The target is a DUF4258 domain-containing protein from Chloroflexota.

Target sequence: MGKVISFDESGKFDIYTLRTDVASGKRPLRVTSHAQVEAFKDGLLLADLHYVFEYGEVIEVYPDDQRGLLYSMLPEHNLPAHIVVEDTPREGIIVTAYIPDKGQWTANVRRKGSKGKKR

Starting nanobody, numbered sequentially like the target: QVQLQESGGGLVQAGGSLRLSCAASGRTSSIFFVGWFRQAPGKEREFVAAIKLIGGRTNYADSVKGRFTISRDNAKNTVYLQMNSLKPEDTAVYYCAALSRASSGTNEWYWGQGTQVTVSS

Predicted starting complex, target first:
Amino acid sequence: MGKVISFDESGKFDIYTLRTDVASGKRPLRVTSHAQVEAFKDGLLLADLHYVFEYGEVIEVYPDDQRGLLYSMLPEHNLPAHIVVEDTPREGIIVTAYIPDKGQWTANVRRKGSKGKKR
Amino acid sequence: QVQLQESGGGLVQAGGSLRLSCAASGRTSSIFFVGWFRQAPGKEREFVAAIKLIGGRTNYADSVKGRFTISRDNAKNTVYLQMNSLKPEDTAVYYCAALSRASSGTNEWYWGQGTQVTVSS
Repeated sequence: MGKVISFDESGKFDIYTLRTDVASGKRPLRVTSHAQVEAFKDGLLLADLHYVFEYGEVIEVYPDDQRGLLYSMLPEHNLPAHIVVEDTPREGIIVTAYIPDKGQWTANVRRKGSKGKKR
Repeated sequence: QVQLQESGGGLVQAGGSLRLSCAASGRTSSIFFVGWFRQAPGKEREFVAAIKLIGGRTNYADSVKGRFTISRDNAKNTVYLQMNSLKPEDTAVYYCAALSRASSGTNEWYWGQGTQVTVSS
């Protein structure tokens, strides 16, 4: 995992351009095998992951990997969800997904302590 | 506490159909989400289809939409995958997976042992 920086430093991860490209068909949005399995383990549908991509808030940026962590509450489930998205020239990639654990996250958005491992 | 047994795999010609079954036994009352994954030799395991047992909401991988249908029979603790218009690229071991929720609120997941599906041209 690369360095964690605040949203104010997110100029290296441009979710708005990626969303625009995905919506227009310029770039596909792919979900990795890892993300599919992790989503299943938390009872998340692929549609839930796409919801977080489209409407979620960027809460961390990992510039070394061109990745961002997105958060949203899922309206149908009243549950929080996180996805990690990688921005590449050819595609957007959902690389993992999970329900944030209260042991690791405050208010679903702030990482606790020095523990930074993703699922 | 939960055992999953897949059945219904076999050899079938391209364009043919198979129906897979995933029978659950043990402490089945807390299972709320069941899915199918598949894995071909040399490839990563991939999602195929899933169903929420309450409400029946379904989700499919793009590669199988319109050809595969997931359904359930809650009285038999069994989930089915109807596979139509089979293609050689559907050849894989198919795994059933189930998600249950313990009274503590934590998720527990279980995998079946898999059933082979081979689609010949």

All structures and binding outcomes here are computed predictions, with no laboratory measurement behind them.

## Variant 1: L99Y

The binder's Leu99, in CDR3, packs against the target's Phe40 and Lys41. What happens with tyrosine in its place?

Result: The variant comes out far behind the starting design in the prediction, so the start remains the incumbent. No reliable pose emerges. A rigid aromatic ring may need more room than this site offers.

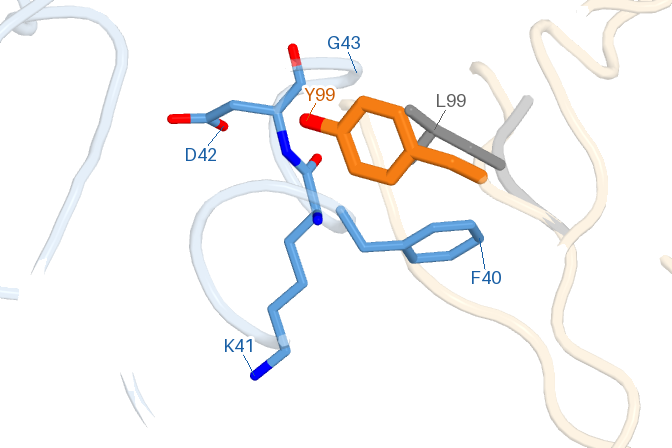
L99Y laid onto the earlier pose near target Phe40, Lys41, Asp42 and Gly43, with the old side chain gray, the new one orange and target residues blue. Throughout, dashed lines are the polar contacts of just the one model drawn; a bond that most other predictions lack is treated as absent in the text.

## Variant 2: G35L

The binder's Gly35, in CDR1, only grazes the target's Phe40. How does leucine fare here?

Result: It makes a much poorer predicted binder, with no dependable placement on the target. Glycine has no side chain, and leucine may fill space that Phe40 needs.

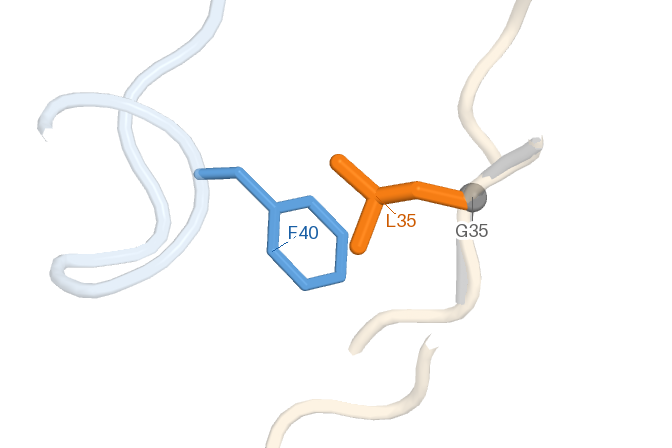
G35L laid onto the earlier pose, with target Phe40.

## Variant 3: A97H

Ala97, in the binder's CDR3, rests against the target's Phe40. What does a histidine do?

Result: The predicted effect is negative. His97 packs on the target's Lys41 and hydrogen-bonds to its backbone, but the pose shifts. The binder's Phe32 picks up target Leu79 and Ile99, while its Phe33, Phe37 and Phe47 lose target Leu45, Val37 and Gln36, respectively. The larger side chain probably pushes the binder out of its original fit.

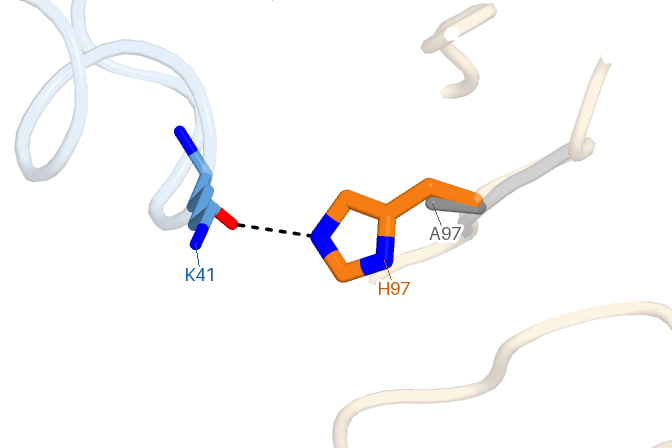
A97H with target Lys41, the old binder laid onto the new pose.

## Variant 4: G35Q

Glutamine is polar and flexible. How does it compare with the binder's Gly35, which lies at the edge of contact with target Phe40?

Result: This variant falls far behind in the prediction and has no trustworthy pose. Since polar and hydrophobic replacements fare alike, size looks the likelier problem.

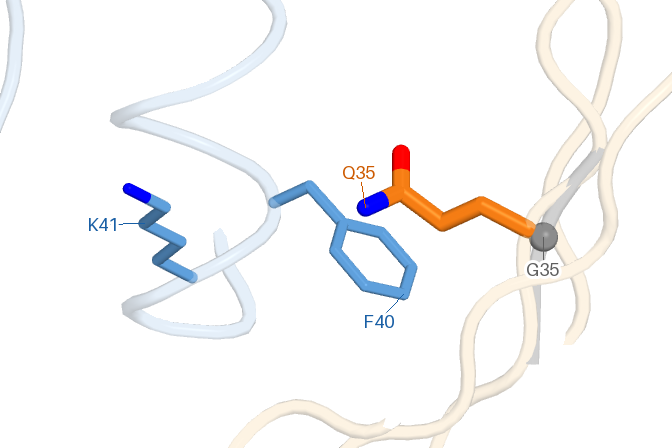
G35Q laid onto the earlier pose, with target Phe40 and Lys41.

## Variant 5: F33R and R57Y

The binder's Phe33, in CDR1, lies against target Phe40, Gly43 and Leu45. Its Arg57, in CDR2, packs on Leu45 and forms a salt bridge with target Glu76. What follows when both change?

Result: The predicted effect is strongly negative. Arg33 keeps Phe40 and hydrogen-bonds to the backbone of target Leu44, but gives up Gly43 and Leu45. Tyr57 keeps Leu45 without the salt bridge, and the binder's Lys52 loses its hydrogen bond to the Gly43 backbone. Reduced packing and the lost charge pair could both matter, and their effects cannot be separated.

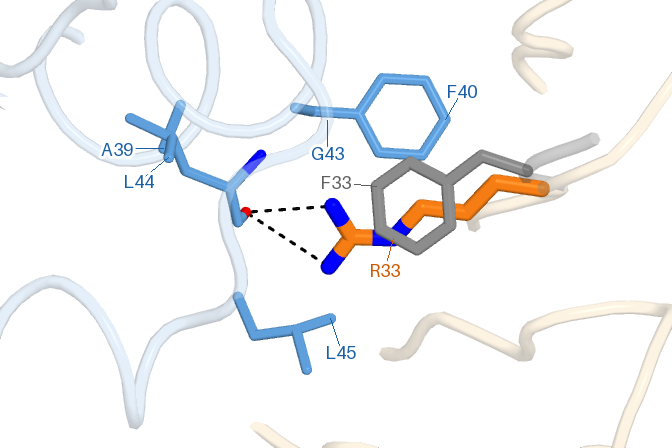
F33R with target Ala39, Phe40, Gly43, Leu44 and Leu45.

## Variant 6: F33P

What if proline replaces the binder's Phe33, whose ring covers target Phe40, Gly43 and Leu45?

Result: The variant is a far poorer predicted binder, and its position on the target is uncertain. Proline lacks the reach of an aromatic ring and restricts the backbone, either of which could be responsible.

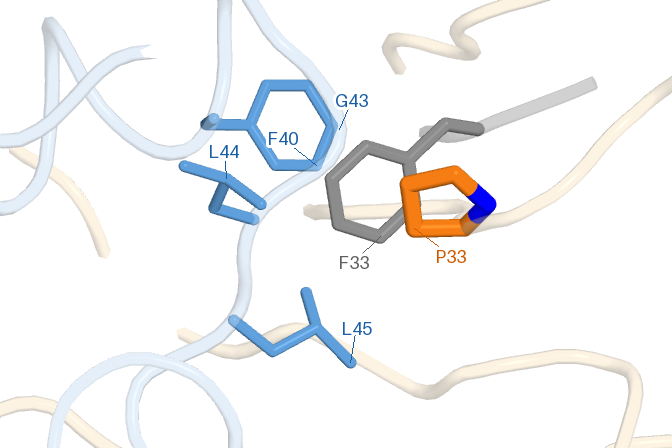
F33P with target Phe40, Gly43, Leu44 and Leu45.

## Variant 7: G35R

The binder's Gly35 makes only faint contact with target Phe40. How does a long, positively charged arginine compare?

Result: Arginine comes out far behind in the prediction, without a credible pose. It probably crowds the site, and burying a charge would add to the cost.

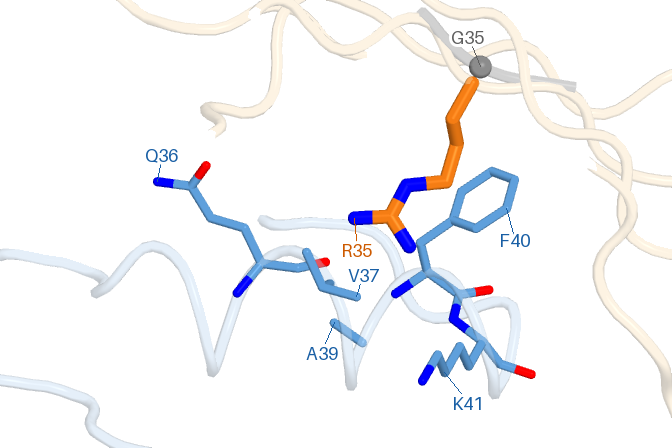
G35R laid onto the earlier pose, with target Gln36, Val37, Ala39, Phe40 and Lys41.

## Variant 8: F33Y and W109L

The binder's Phe33 packs on target Phe40, Gly43 and Leu45, and its Trp109, in CDR3, leans on target Lys41. What is the effect of adding a hydroxyl to the first and shrinking the second?

Result: The pair gives a better predicted binder and becomes the incumbent. Tyr33 preserves the ring's packing and adds a hydrogen bond to the backbone of target Leu44. Leu109 touches Phe40 as well as Lys41. The added bond and the extra hydrophobic contact are both plausible gains, but neither substitution is tested alone.

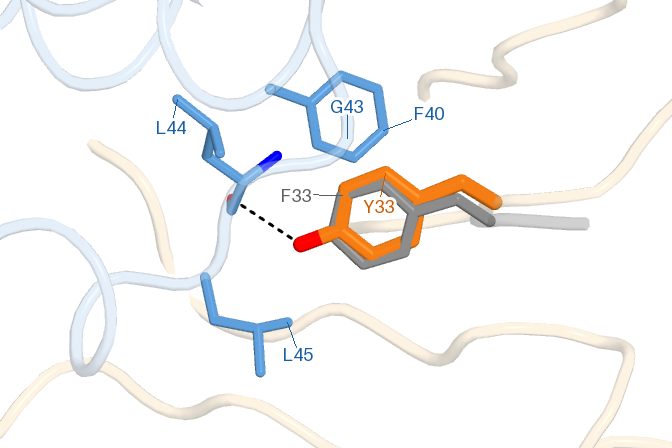
F33Y with target Phe40, Gly43, Leu44 and Leu45.

## Variant 9: L99F

In the new incumbent, the binder's Leu99 packs on target Lys41. How does phenylalanine do there?

Result: The predicted effect is heavily negative, and no pose can be relied on. Tyrosine behaved the same way, which suggests that the trouble lies in the ring and not the hydroxyl.

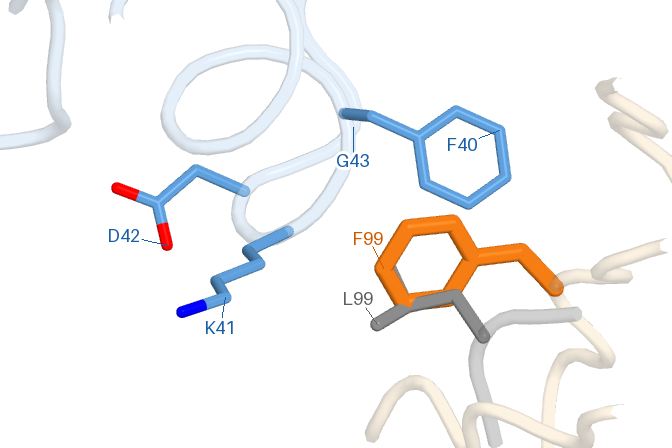
L99F with target Phe40, Lys41, Asp42 and Gly43.

## Variant 10: G35I

Isoleucine is hydrophobic and branches close to the backbone. What happens when it replaces the binder's Gly35, which just brushes target Phe40?

Result: It trails far behind the incumbent in the prediction, with no convincing pose. As with leucine, there seems to be too little room for it to pack against Phe40.

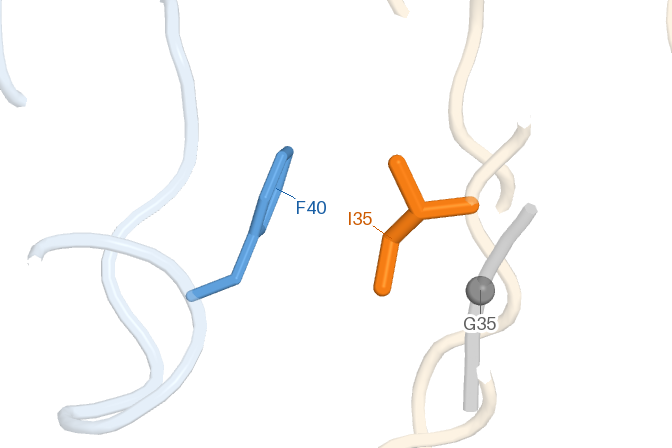
G35I with target Phe40.

## Variant 11: L99H

The binder's Leu99 sits against target Lys41. What changes with histidine, a smallish ring able to form hydrogen bonds?

Result: This is a much poorer predicted binder. His99 packs on target Phe40 and Gly43 and hydrogen-bonds to their backbones. Elsewhere, the binder's Glu44 and Arg45 lose target Ser33 and its Phe37 loses target Gln36, although its Phe47 gains a backbone bond to Ser33. Fitting the ring may disturb the framework's hold on the target helix.

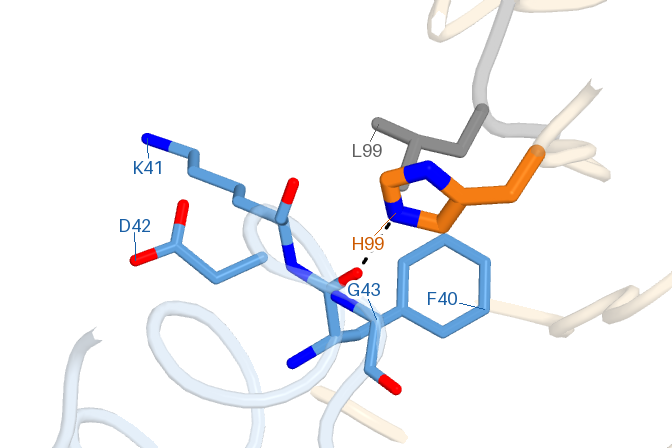
L99H with target Phe40, Lys41, Asp42 and Gly43.

## Variant 12: N59S

Asn59, in the binder's CDR2, packs on target Leu45 and Leu46 and hydrogen-bonds to the Leu46 backbone. How does the shorter serine compare?

Result: Serine comes out ahead in the prediction and joins the incumbent. It keeps the hydrogen bond and the contact with Leu45, but no longer packs on Leu46. The contacts do not explain the gain; perhaps a smaller side chain makes the same bond with less strain.

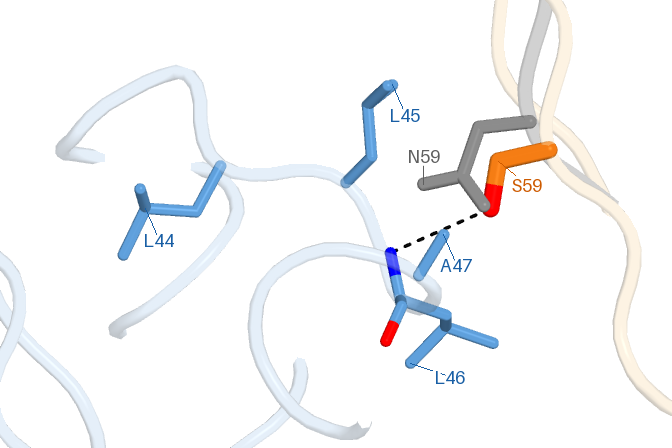
N59S with target Leu44, Leu45, Leu46 and Ala47.

## Variant 13: L99T

The binder's Leu99 now touches both Phe40 and Lys41 of the target. What does a small, polar threonine do?

Result: The predicted effect is positive, and Thr99 is carried forward. It packs on Lys41 and hydrogen-bonds to the Phe40 backbone, while the binder's Asn107 gains a hydrogen bond to target Asp42. Histidine also bonded to the backbone here, so the advantage probably lies in doing so with little bulk.

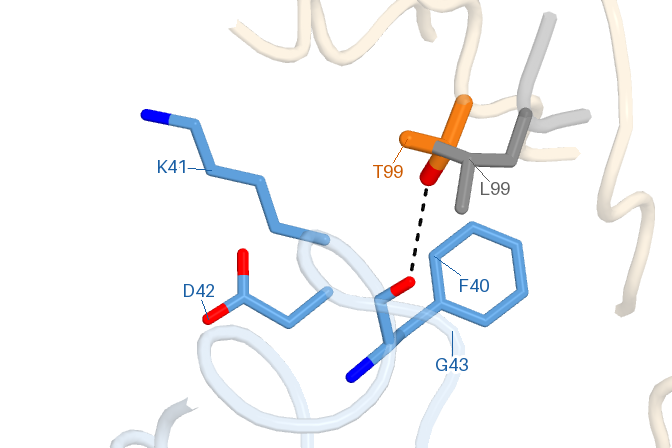
L99T with target Phe40, Lys41, Asp42 and Gly43.

## Variant 14: Y33K

The binder's Tyr33 packs on target Phe40, Gly43 and Leu45 and hydrogen-bonds to the Leu44 backbone. What happens with lysine, another hydrogen-bond donor?

Result: Lysine makes a poorer predicted binder. It retains Phe40 and the bond to Leu44, but loses Gly43 and Leu45, and the binder's Ser59 loses its bond to the target's Leu46 backbone. A slender chain apparently cannot supply the packing of a flat ring.

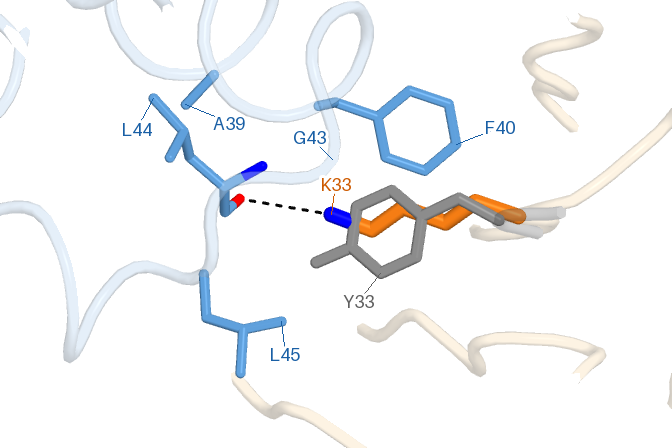
Y33K with target Ala39, Phe40, Gly43, Leu44 and Leu45.

## Variant 15: G35F

The binder's Gly35 scarcely reaches target Phe40. What is the effect of an aromatic ring at this position?

Result: The variant ends up far behind in the prediction. Phe35 does pack on target Val37 and Phe40, but the binder adopts a different pose. The ring likely fits only by displacing the original arrangement.

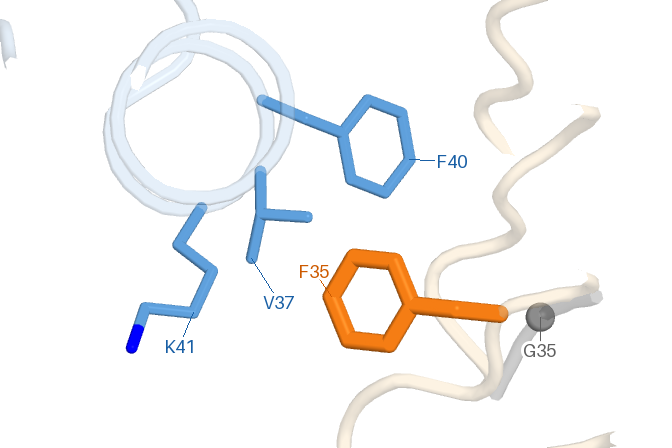
G35F with target Val37, Phe40 and Lys41, the old binder laid onto the new pose.

## Variant 16: Y33T and T99L

The binder's Tyr33 covers target Phe40, Gly43 and Leu45 and bonds to the Leu44 backbone. Its Thr99 bonds to the Phe40 backbone and touches Lys41. How do threonine at 33 and the original leucine at 99 fare together?

Result: The predicted effect is strongly negative. Thr33 reaches only Phe40, and Leu99 packs on Phe40 and Lys41 without a hydrogen bond. The binder's Ala50 loses Phe40 and its Asn107 loses target Asp42, though its Arg57 gains target Asp48 and His77. Undoing L99T probably costs something, as may losing the ring, but their shares are unknown.

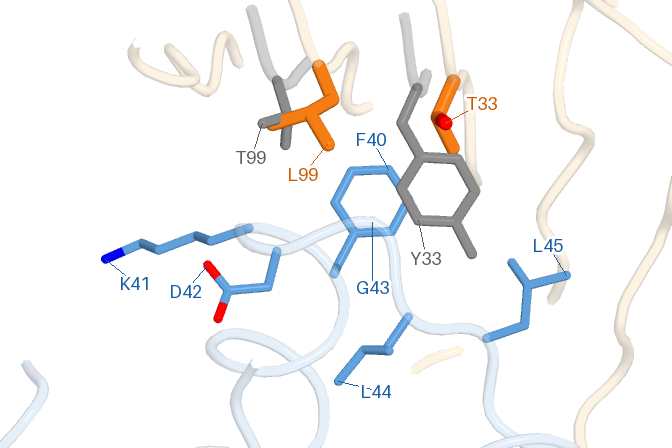
Y33T and T99L with target Phe40, Lys41, Asp42, Gly43, Leu44 and Leu45.

## Variant 17: Y33F and T99Q

Besides their packing, the binder's Tyr33 and Thr99 hydrogen-bond to the backbones of target Leu44 and Phe40, respectively. What if the first loses its hydroxyl and the second becomes a longer polar residue?

Result: Together they make a far poorer predicted binder. Phe33 packs well but lacks the Leu44 bond. Gln99 packs on Phe40 and Lys41 and bonds to both backbones, and the binder's Arg57 gains a bond to target His77. However, the binder's Phe37, Glu44 and Asn107 lose, in turn, target Gln36, Ser33 and the Lys41 backbone bond. The partial resemblance to L99H suggests crowding at 99, though neither substitution is isolated.

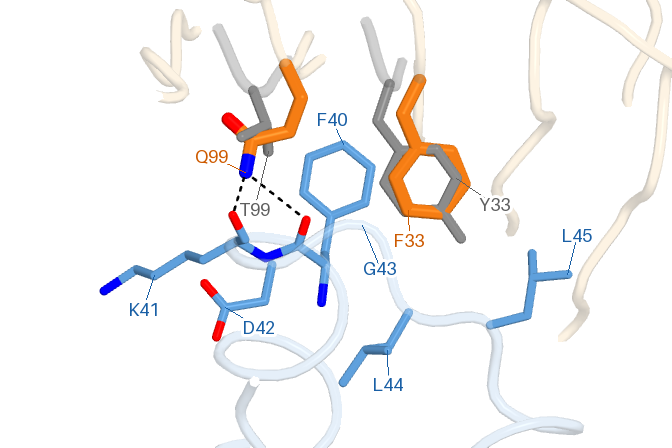
Y33F and T99Q with target Phe40, Lys41, Asp42, Gly43, Leu44 and Leu45.

## Variant 18: G35Y

Tyrosine offers both a ring and a hydroxyl. How does it compare with the binder's Gly35, lightly touching target Phe40?

Result: It comes out far behind in the prediction, and no pose is well supported. Bulk beside Phe40 is again the likely cause.

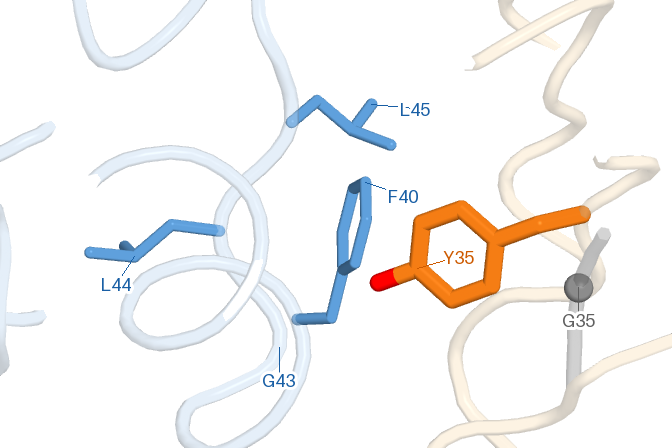
G35Y with target Phe40, Gly43, Leu44 and Leu45.

## Variant 19: G35P

Proline is compact and rigid. What happens when it replaces the binder's flexible Gly35, at the fringe of target Phe40?

Result: The predicted effect is sharply negative, with no dependable pose. Even proline takes more room than glycine, and it may also distort the binder's backbone.

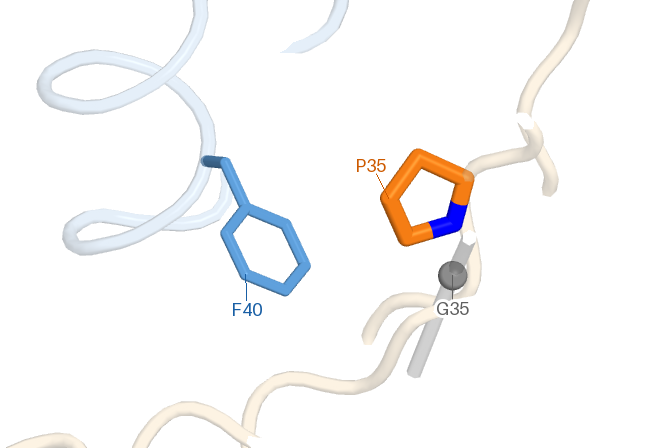
G35P with target Phe40.

## What the target wants

The best design is variant 13, which carries F33Y, N59S, L99T and W109L and is a far better predicted binder than the start.

Final sequence: QVQLQESGGGLVQAGGSLRLSCAASGRTSSIFYVGWFRQAPGKEREFVAAIKLIGGRTSYADSVKGRFTISRDNAKNTVYLQMNSLKPEDTAVYYCAATSRASSGTNELYWGQGTQVTVSS

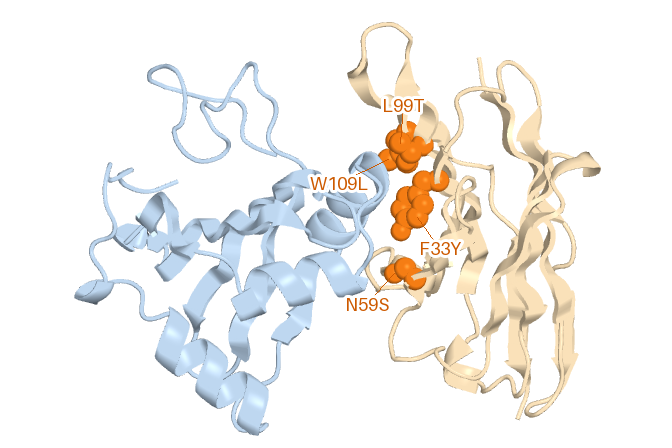
The whole final complex, with the target pale blue, the binder pale orange and side chains that differ from the start as orange spheres.

The modelled interface centres on the target's Phe40, which the binder surrounds with Tyr33, Phe37, Ala50, Ala97 and Leu109. The binder's framework residues Phe37, Glu44, Arg45, Phe47 and Trp111 hold the helix at target Ser33, Gln36 and Val37. Its Lys52 bonds to the target's Gly43 backbone, its Asn107 to Lys41 and Asp42, and its Arg57 pairs with Glu76, though none of these is changed alone.

The predictions favor an aromatic ring at binder position 33 to cover target Phe40, Gly43 and Leu45. Tyrosine also bonds to the Leu44 backbone, although its benefit is seen only together with Leu109. At 59 and 99 they favor small hydroxyl side chains, serine and threonine, that reach the target backbone at Leu46 and Phe40.

They disfavor every tested replacement of the binder's Gly35, histidine in place of Ala97, rings at 99 and the loss of the ring at 33. Above all, the predictions favor leaving room for the target's Phe40 and bonding to the nearby backbone without crowding it.